A nanobody against rat prostate and testis expressed protein 14

The target, prostate and testis expressed protein 14 from Rattus norvegicus: LRCLECDMLNSDGICEKGNSTCEAKEDQECGILVVSQGVDILFGMQDCSSHCLNKTFHHYNLTLDFTCCHDQSLCNEF

The starting nanobody: QVQLVESGGGMVQPGGSLRLSCAASGFVPLILYMSWVRRAPGKGPEWVSTISVFFGKTNYADSVKGRFTISRDNAKNTLYLQMNSLKPEDTALYYCAAETAETLRYHWGQGTQVTVSS

This is the structural model for those sequences.
């Protein structure tokens, strides 16, 4: 399973840092983190993840949405 | 605010082992990365290792690969550095650092001293 790997996705979904792919290990899935402020997306991150628990965290007006997938390669699209 | 408190430093002979801990408190769910950085006497800061909190990816400086292992206990919000095969050149003040989603800046602990000498 190959996953998208990006250290910094901008608000338009374009990778500004670390644009690549990774090969998910046996216990990994494809993960994506999206950080928002109100309704506006601030940035995101993509990588293979060993800690896949789909979660949403709220702190003041920040929201962190972490989701994982394993249904196909590169499924962790923005 | 995220607060970081390091512990586990001490004196050890060459070839020995130590495990450093860094307890994180405050707005812990905002932490994106946690790192160990060391400062040897008379030298600038040197990156040792980083772990990605949401993804679990680890990276190491070449000088410590194979000897040091970074890990994190998500339930306790505690970062660890297992240091094996210690050498005199590993002597330094070891800092825990965390980068948060709120500021994208690193927050630092006070450091814990590691001394490797016979």
């Amino acid at each position: 399973l190959r996953c998208l790997e990006c250290d910094m996705l901008n608000s338009d979904g374009i990778c500004e840092k670390g644009n690549s792919t990774c090969e998910a290990k046996e216990d990994q899935e494809c993960g994506i983190l999206v950080v928002s402020q109100g309704v506006d997306i601030l940035f995101g991150m993509q990588d293979c993840s060993s800690h896949c628990l789909n979660k949403t965290f709220h702190h003041y007006n920040l929201t962190l949405d972490f989701t994982c997938c394993h249904d196909q390669s590169l499924c962790n699209e923005f | 605010q995220v607060q970081l408190v390091e512990s586990g430093g001490g004196m050890v002979q060459p070839g020995g082992s130590l495990r450093l801990s860094c307890a994180a408190s405050g707005f812990v769910p905002l932490i994106l990365y946690m790192s160990w950085v060391r400062r040897a006497p008379g030298k600038g800061p040197e990156w040792v290792s980083t772990i990605s909190v949401f993804f679990g990816k680890t990276n190491y400086a070449d000088s410590v690969k194979g000897r040091f292992t970074i890990s994190r206990d998500n339930a306790k919000n505690t970062l660890y550095l297992q240091m094996n095969s210690l050498k005199p050149e590993d002597t330094a003040l070891y800092y825990c650092a965390a980068e948060t989603a709120e500021t994208l800046r690193y927050h630092w602990g006070q450091g814990t001293q590691v001394t490797v000498s016979s």

The site lies mostly on the target's strands. There L33, V35, F43, M45, F57, L62, L64 and F66 form a nonpolar surface, accompanied by H59 and the acidic E5, D7 and D47. The binder's CDR1 meets target F43, M45, F57 and H59, its CDR2 lays phenylalanine rings around target L33, M45 and F66, and its CDR3 reaches target V35, F43, L62 and L64. Numbering is sequential along each chain and follows no antibody scheme.

None of these binders has been made or assayed; all structures and outcomes are computed. Each variant is built on the running best and compared with it.

The first variant is P29→Y + S52→N + E102→V. In the starting binder, P29 of CDR1 rests on target F57, S52 of CDR2 has no lasting contact, and E102 of CDR3 lies against target L62. The variant is predicted to bind more tightly and becomes the running best. Y29 keeps target F57 and adds packing and a hydrogen bond with H59, while N52 grazes target M45 and V102 grazes target H59 and L62. Elsewhere, binder K57 gains a salt bridge to target D7, though binder F55 loses a backbone hydrogen bond to target S50. The tyrosine's reach plausibly helps, as might removing a charge beside a leucine, but the effects cannot be separated.

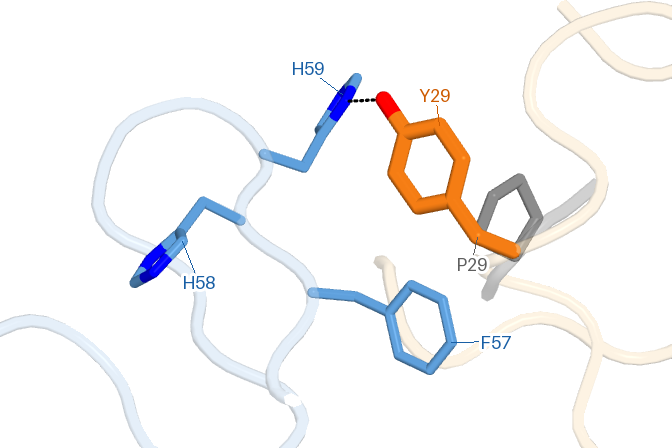
P29→Y beside target F57, H58 and H59, with the old side chain gray, the new one orange and target residues blue. Throughout, dashed lines are the polar contacts of just the one model drawn; the text follows the consensus of the predictions, so the two can differ.

In V28→T + Y29→F + V102→E, the binder's V28 has no regular partner, Y29 engages target F57 and H59, and V102 brushes target H59 and L62. The result is a large predicted loss, and the running best stands. The variant cannot be placed reliably on the target, so its contacts offer no explanation.

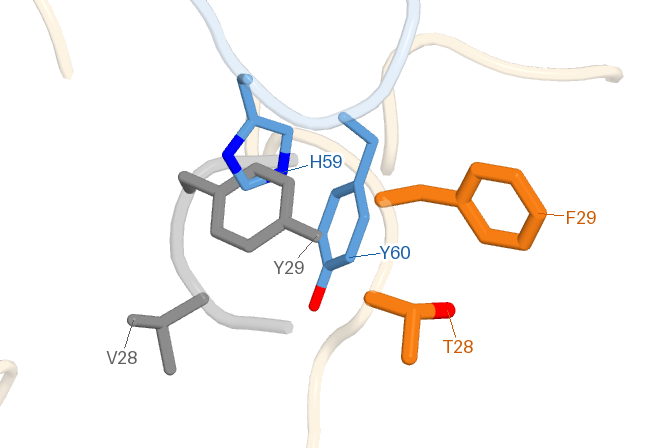
Y29→F and V28→T near target H59 and Y60, with the old binder laid onto the new pose.

F54→Y alters a CDR2 ring that sits among target L33, F57, L64 and F66, its backbone hydrogen-bonded to target S49. A slight gain is predicted, and the substitution is carried forward. Tyrosine keeps the same nonpolar neighbours, although the backbone bond is absent from this model, and binder L32 regains contact with target M45. The patch appears to accept either ring, and no new hydrogen bond accounts for the gain.

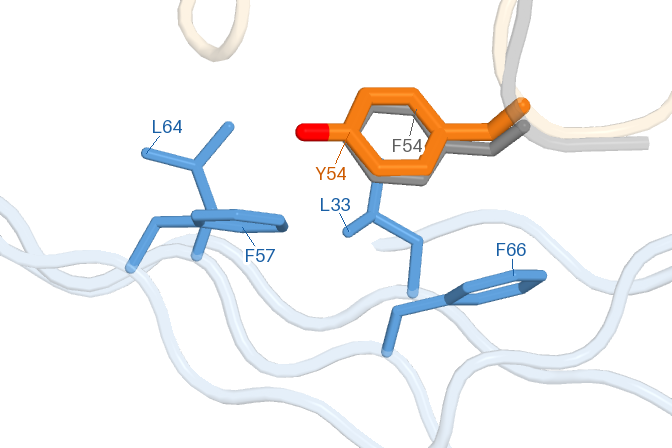
F54→Y among target L33, F57, L64 and F66.

Y29→F removes the hydroxyl from a binder residue that lies on target F57 and H59 and here hydrogen-bonds to H59 and the H58 backbone. The substitution is predicted to be tolerated, with no real change, and Y29 stays. Phenylalanine covers target F57, H58 and H59 without those bonds, suggesting that the ring matters more than the hydroxyl. This substitution alone is therefore unlikely to explain the earlier large loss.

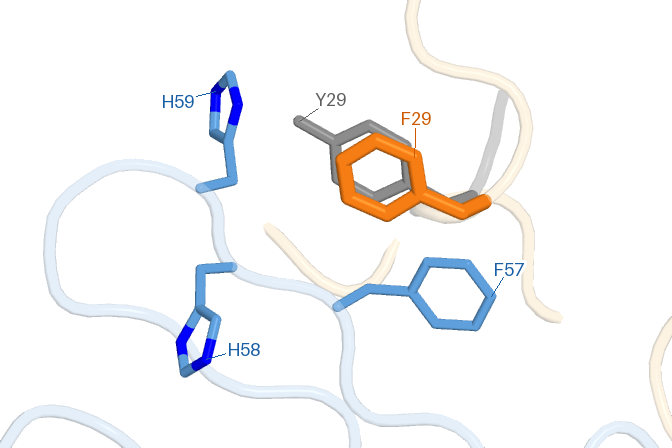
Y29→F beside target F57, H58 and H59.

K57→R + E99→L + R105→N changes a CDR2 lysine that forms salt bridges with target E5 and D7, along with two CDR3 residues that make no persistent contact. Together they are predicted to strengthen binding slightly, and all three are kept. R57 pairs with target E5 and D47 and also lies against D47, while L99 and N105 remain off the interface. Arginine's broad, flat charged group may suit this acidic cluster, though the variant does not isolate it.

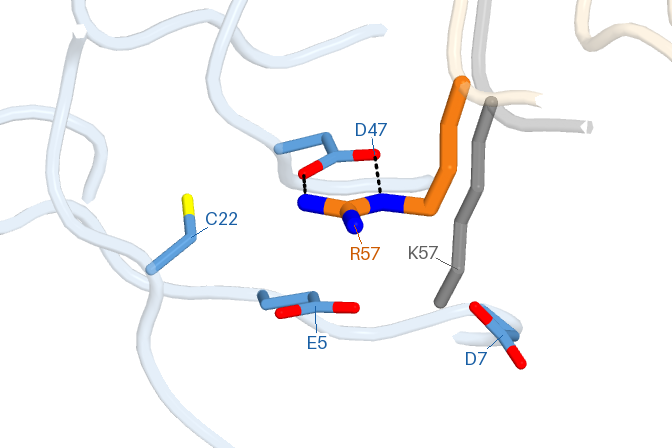
K57→R with target E5, D7, C22 and D47.

F55→Y adds a hydroxyl to the CDR2 residue surrounded by target G31, I32, L33, M45, Q46, D47 and F66. This is predicted to be severely damaging, and F55 is retained. No dependable model of the complex emerges. The phenylalanine probably fills a close-fitting pocket that offers a hydroxyl neither room nor a bonding partner, in contrast to its neighbour at binder position 54.

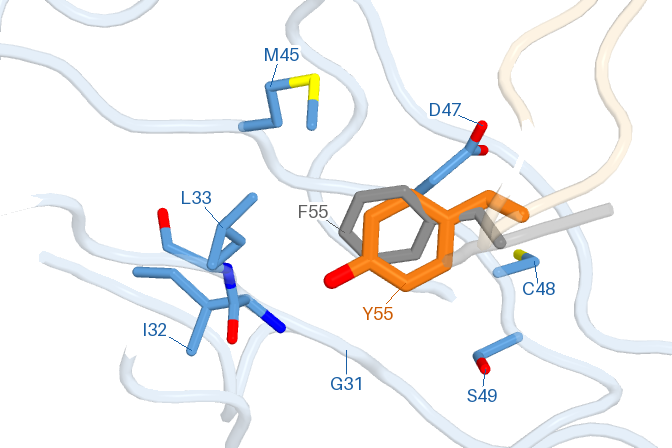
F55→Y with target G31, I32, L33, M45, D47, C48 and S49.

Y29→V + N52→L + R57→K replaces the binder's ring on target F57 and H59, its light touch on target M45, and its arginine at target E5 and D47. The variant is predicted to bind far more weakly and is set aside. V29 reaches only target F57, and K57 pairs only with target E5, while L52 settles against target M45. Losing the contacts with H59 and D47 likely outweighs that added packing, although the leucine could itself be unfavorable.

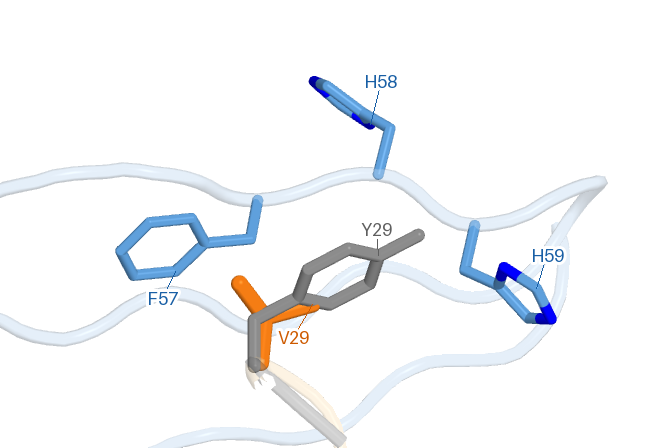
Y29→V beside target F57, H58 and H59.

Y29→F + Y54→F + R57→K takes the hydroxyls from the binder's tyrosines, one at target H59 and one in the patch around target L33, and shortens the residue bridging target E5 and D47. A plain loss is predicted, leaving the running best in place. F29 still covers target F57, H58 and H59, but F54 loses target F57, K57 loses target D47, and framework N74 gives up a hydrogen bond to target H51. Since Y29→F alone is neutral, positions 54 and 57 are the likelier causes.

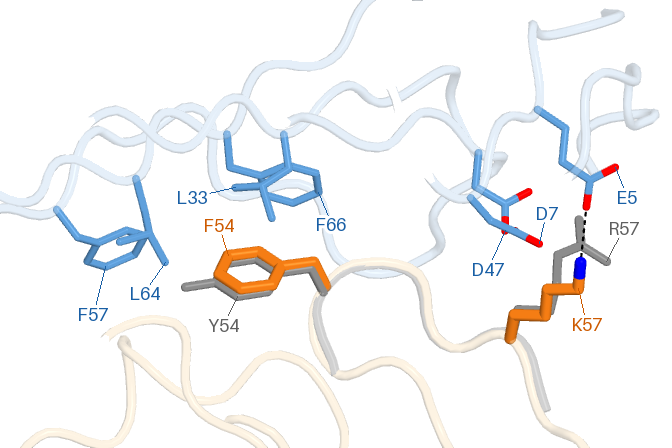
Y54→F and R57→K with target E5, D7, L33, D47, F57, L64 and F66.

L32→I moves the branch point of a CDR1 side chain touching target F43 and M45. Predicted binding is about the same, and leucine stays. The isoleucine holds M45 but not F43, and binder Y54 slips from target L64. This part of the interface seems to allow some variation in aliphatic shape.

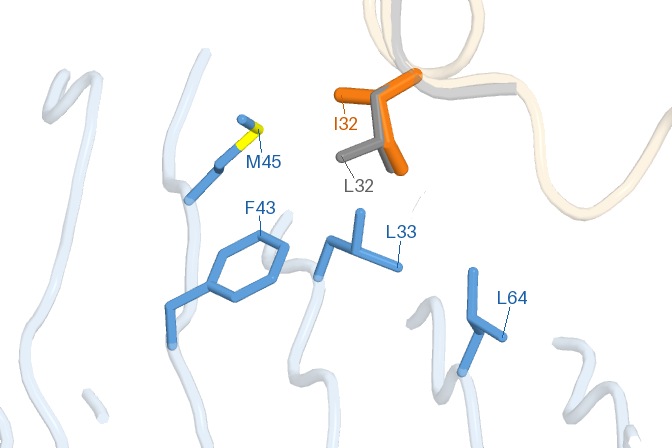
L32→I with target L33, F43, M45 and L64.

A101→I enlarges a CDR3 residue that only skims target V35, L62 and L64. The substitution is predicted to be tolerated without benefit and is not adopted. Isoleucine makes fuller contact with target V35, F43 and L64, but binder L32, Y33 and Y54 lose target F43, M45 and L64, respectively. The added bulk apparently trades existing contacts for new ones.

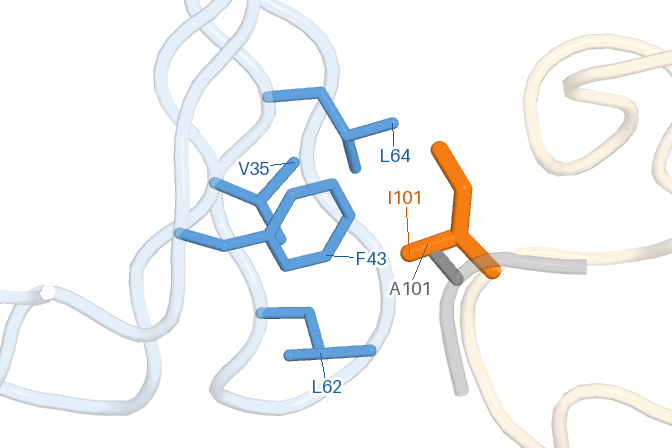
A101→I among target V35, F43, L62 and L64.

In V28→T + Y54→F + R57→K, binder V28 starts without a partner, Y54 occupies the patch around target L33, and R57 pairs with target E5 and D47. The combination is predicted to weaken binding and is dropped. T28 stays unengaged, F54 keeps the nonpolar neighbours without the backbone bond to target S49, and K57 pairs with target E5 and D7. Binder N74 again loses its bond to target H51. The repeated loss suggests that Y54 and R57 jointly suit the site better than the starting pair.

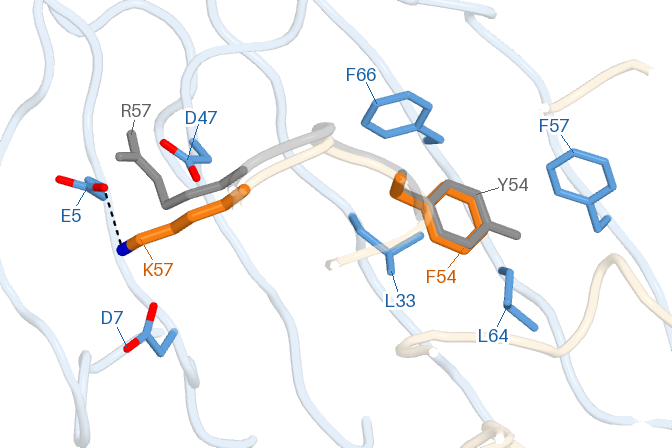
Y54→F and R57→K near target E5, D7, L33, D47, F57, L64 and F66.

Y29→A + Y54→L + F55→L exchanges the binder's rings at target H59, the L33 patch and the pocket by G31 for smaller aliphatic groups. The predicted loss is large, and the running best is unchanged. No trustworthy binding arrangement is found. Nonpolar character alone probably cannot replace the size and flatness of these rings, though no single position can be blamed.

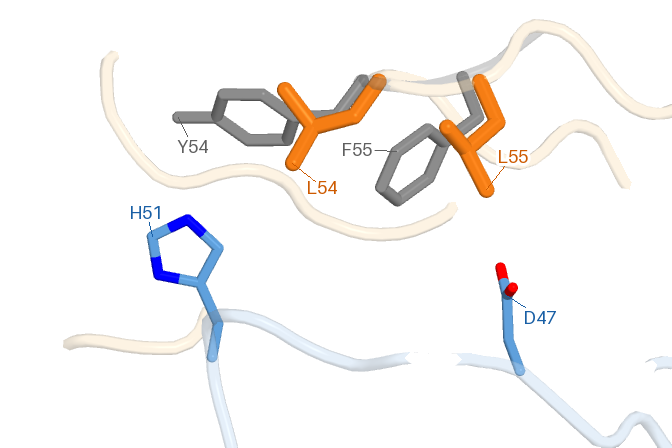
F55→L and Y54→L near target D47 and H51, with the old binder laid onto the new pose.

T103→N swaps one small polar residue for another at a CDR3 position with no sustained target contact. It is predicted to be slightly advantageous and joins the running best. N103 also stays clear of the target, and binder Y54 loses its backbone bond to target S49. The contacts do not explain the gain.

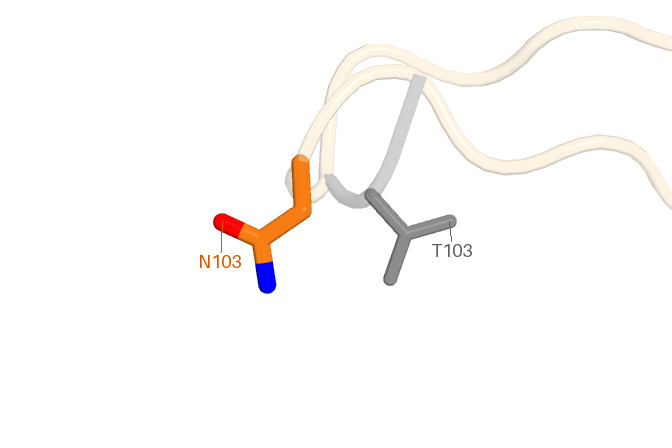
T103→N, with no target residue close enough to be drawn.

F55→N puts a small amide in place of the binder's ring among target G31, I32, L33, M45, Q46, D47 and F66. This variant is predicted to bind much more weakly, so F55 remains. Its placement on the target is uncertain. Asparagine would presumably underfill the pocket and bury polar atoms, which fits the poor showing of tyrosine if both shape and nonpolarity matter here.

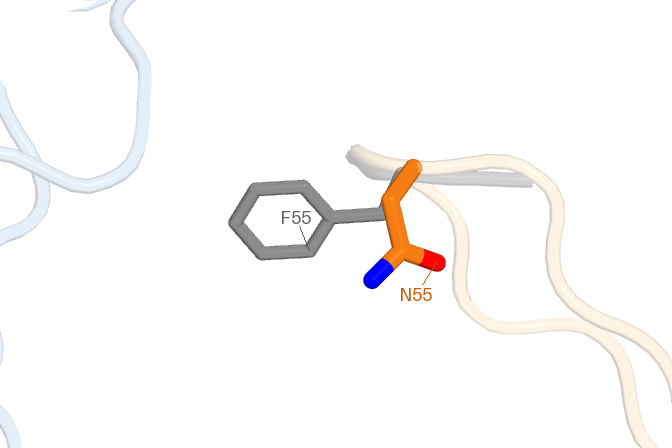
F55→N, with the old binder laid onto the new pose and no target residue near enough to be drawn.

F27→S removes a CDR1 ring that leans on target H59. Predicted binding is essentially unchanged, and F27 is kept. Serine scarcely reaches H59, while binder Y54 recovers its backbone bond to target S49. This ring seems dispensable, perhaps because binder Y29 and L30 already cover the histidine.

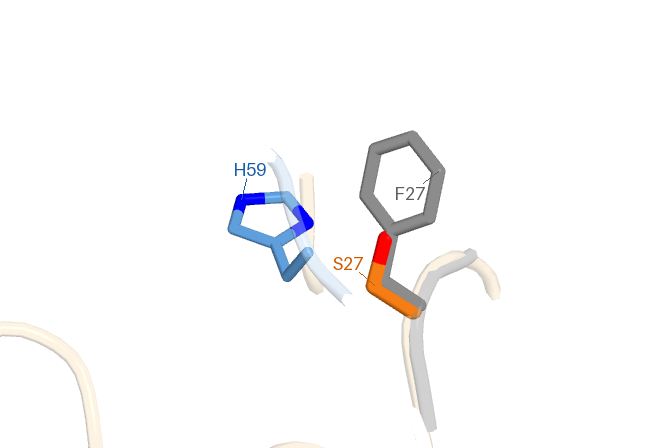
F27→S beside target H59.

Y29→I places a branched aliphatic chain where the binder's tyrosine spans target F57 and H59 and hydrogen-bonds to the latter. A slight predicted loss follows, and tyrosine stays. Like proline and valine before it, isoleucine reaches only target F57, and binder F55 also loses target L33. Because phenylalanine reaches H59 at no predicted cost, the likely advantage here is a ring that spans both target residues.

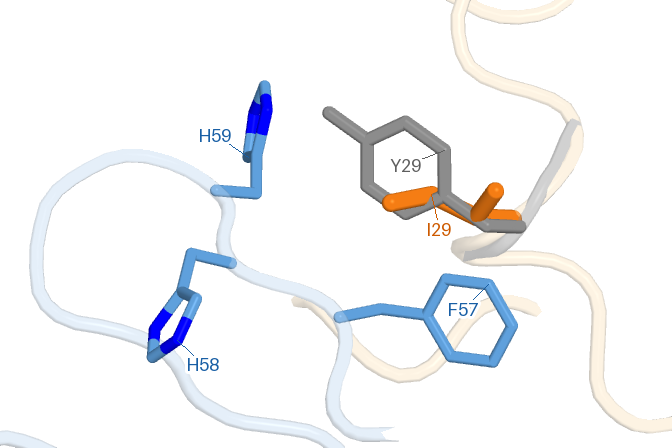
Y29→I beside target F57, H58 and H59.

The overall best design carries P29→Y + S52→N + F54→Y + K57→R + E99→L + E102→V + T103→N + R105→N. It is predicted to bind far more tightly than the starting nanobody, and its interface is modelled with confidence.

Its sequence: QVQLVESGGGMVQPGGSLRLSCAASGFVYLILYMSWVRRAPGKGPEWVSTINVYFGRTNYADSVKGRFTISRDNAKNTLYLQMNSLKPEDTALYYCAALTAVNLNYHWGQGTQVTVSS

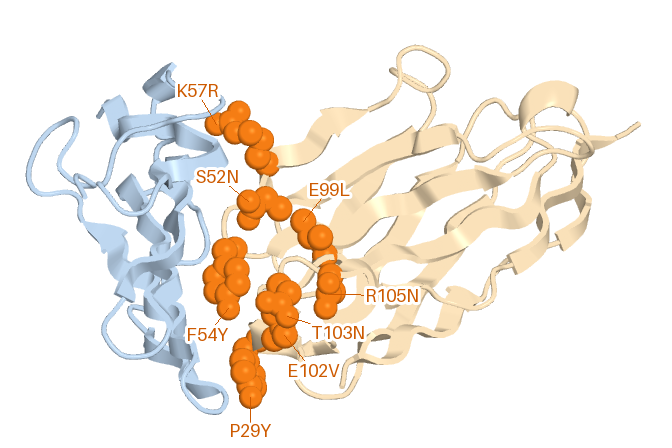
The whole final complex, with the target pale blue, the binder pale orange and the side chains that differ from the start as orange spheres.

Against this target, the predictions favor an interface carried by CDR2 and supported by CDR1. Binder position 55 appears the most demanding, calling for phenylalanine in the pocket around target G31, L33, M45 and F66. Position 54 favors an aromatic ring on the adjoining nonpolar patch, with tyrosine slightly ahead, and position 29 favors tyrosine or phenylalanine across target F57 and H59. Arginine at binder position 57 seems to suit target E5 and D47, although that evidence comes only from combined substitutions.

Binder positions 27, 32 and 101 accept the alternatives tried without predicted gain, and asparagine is slightly preferred at 103. The predictions argue against a hydroxyl or a small polar side chain at 55, an aliphatic residue in place of the ring at 29, and a joint return to phenylalanine and lysine at 54 and 57.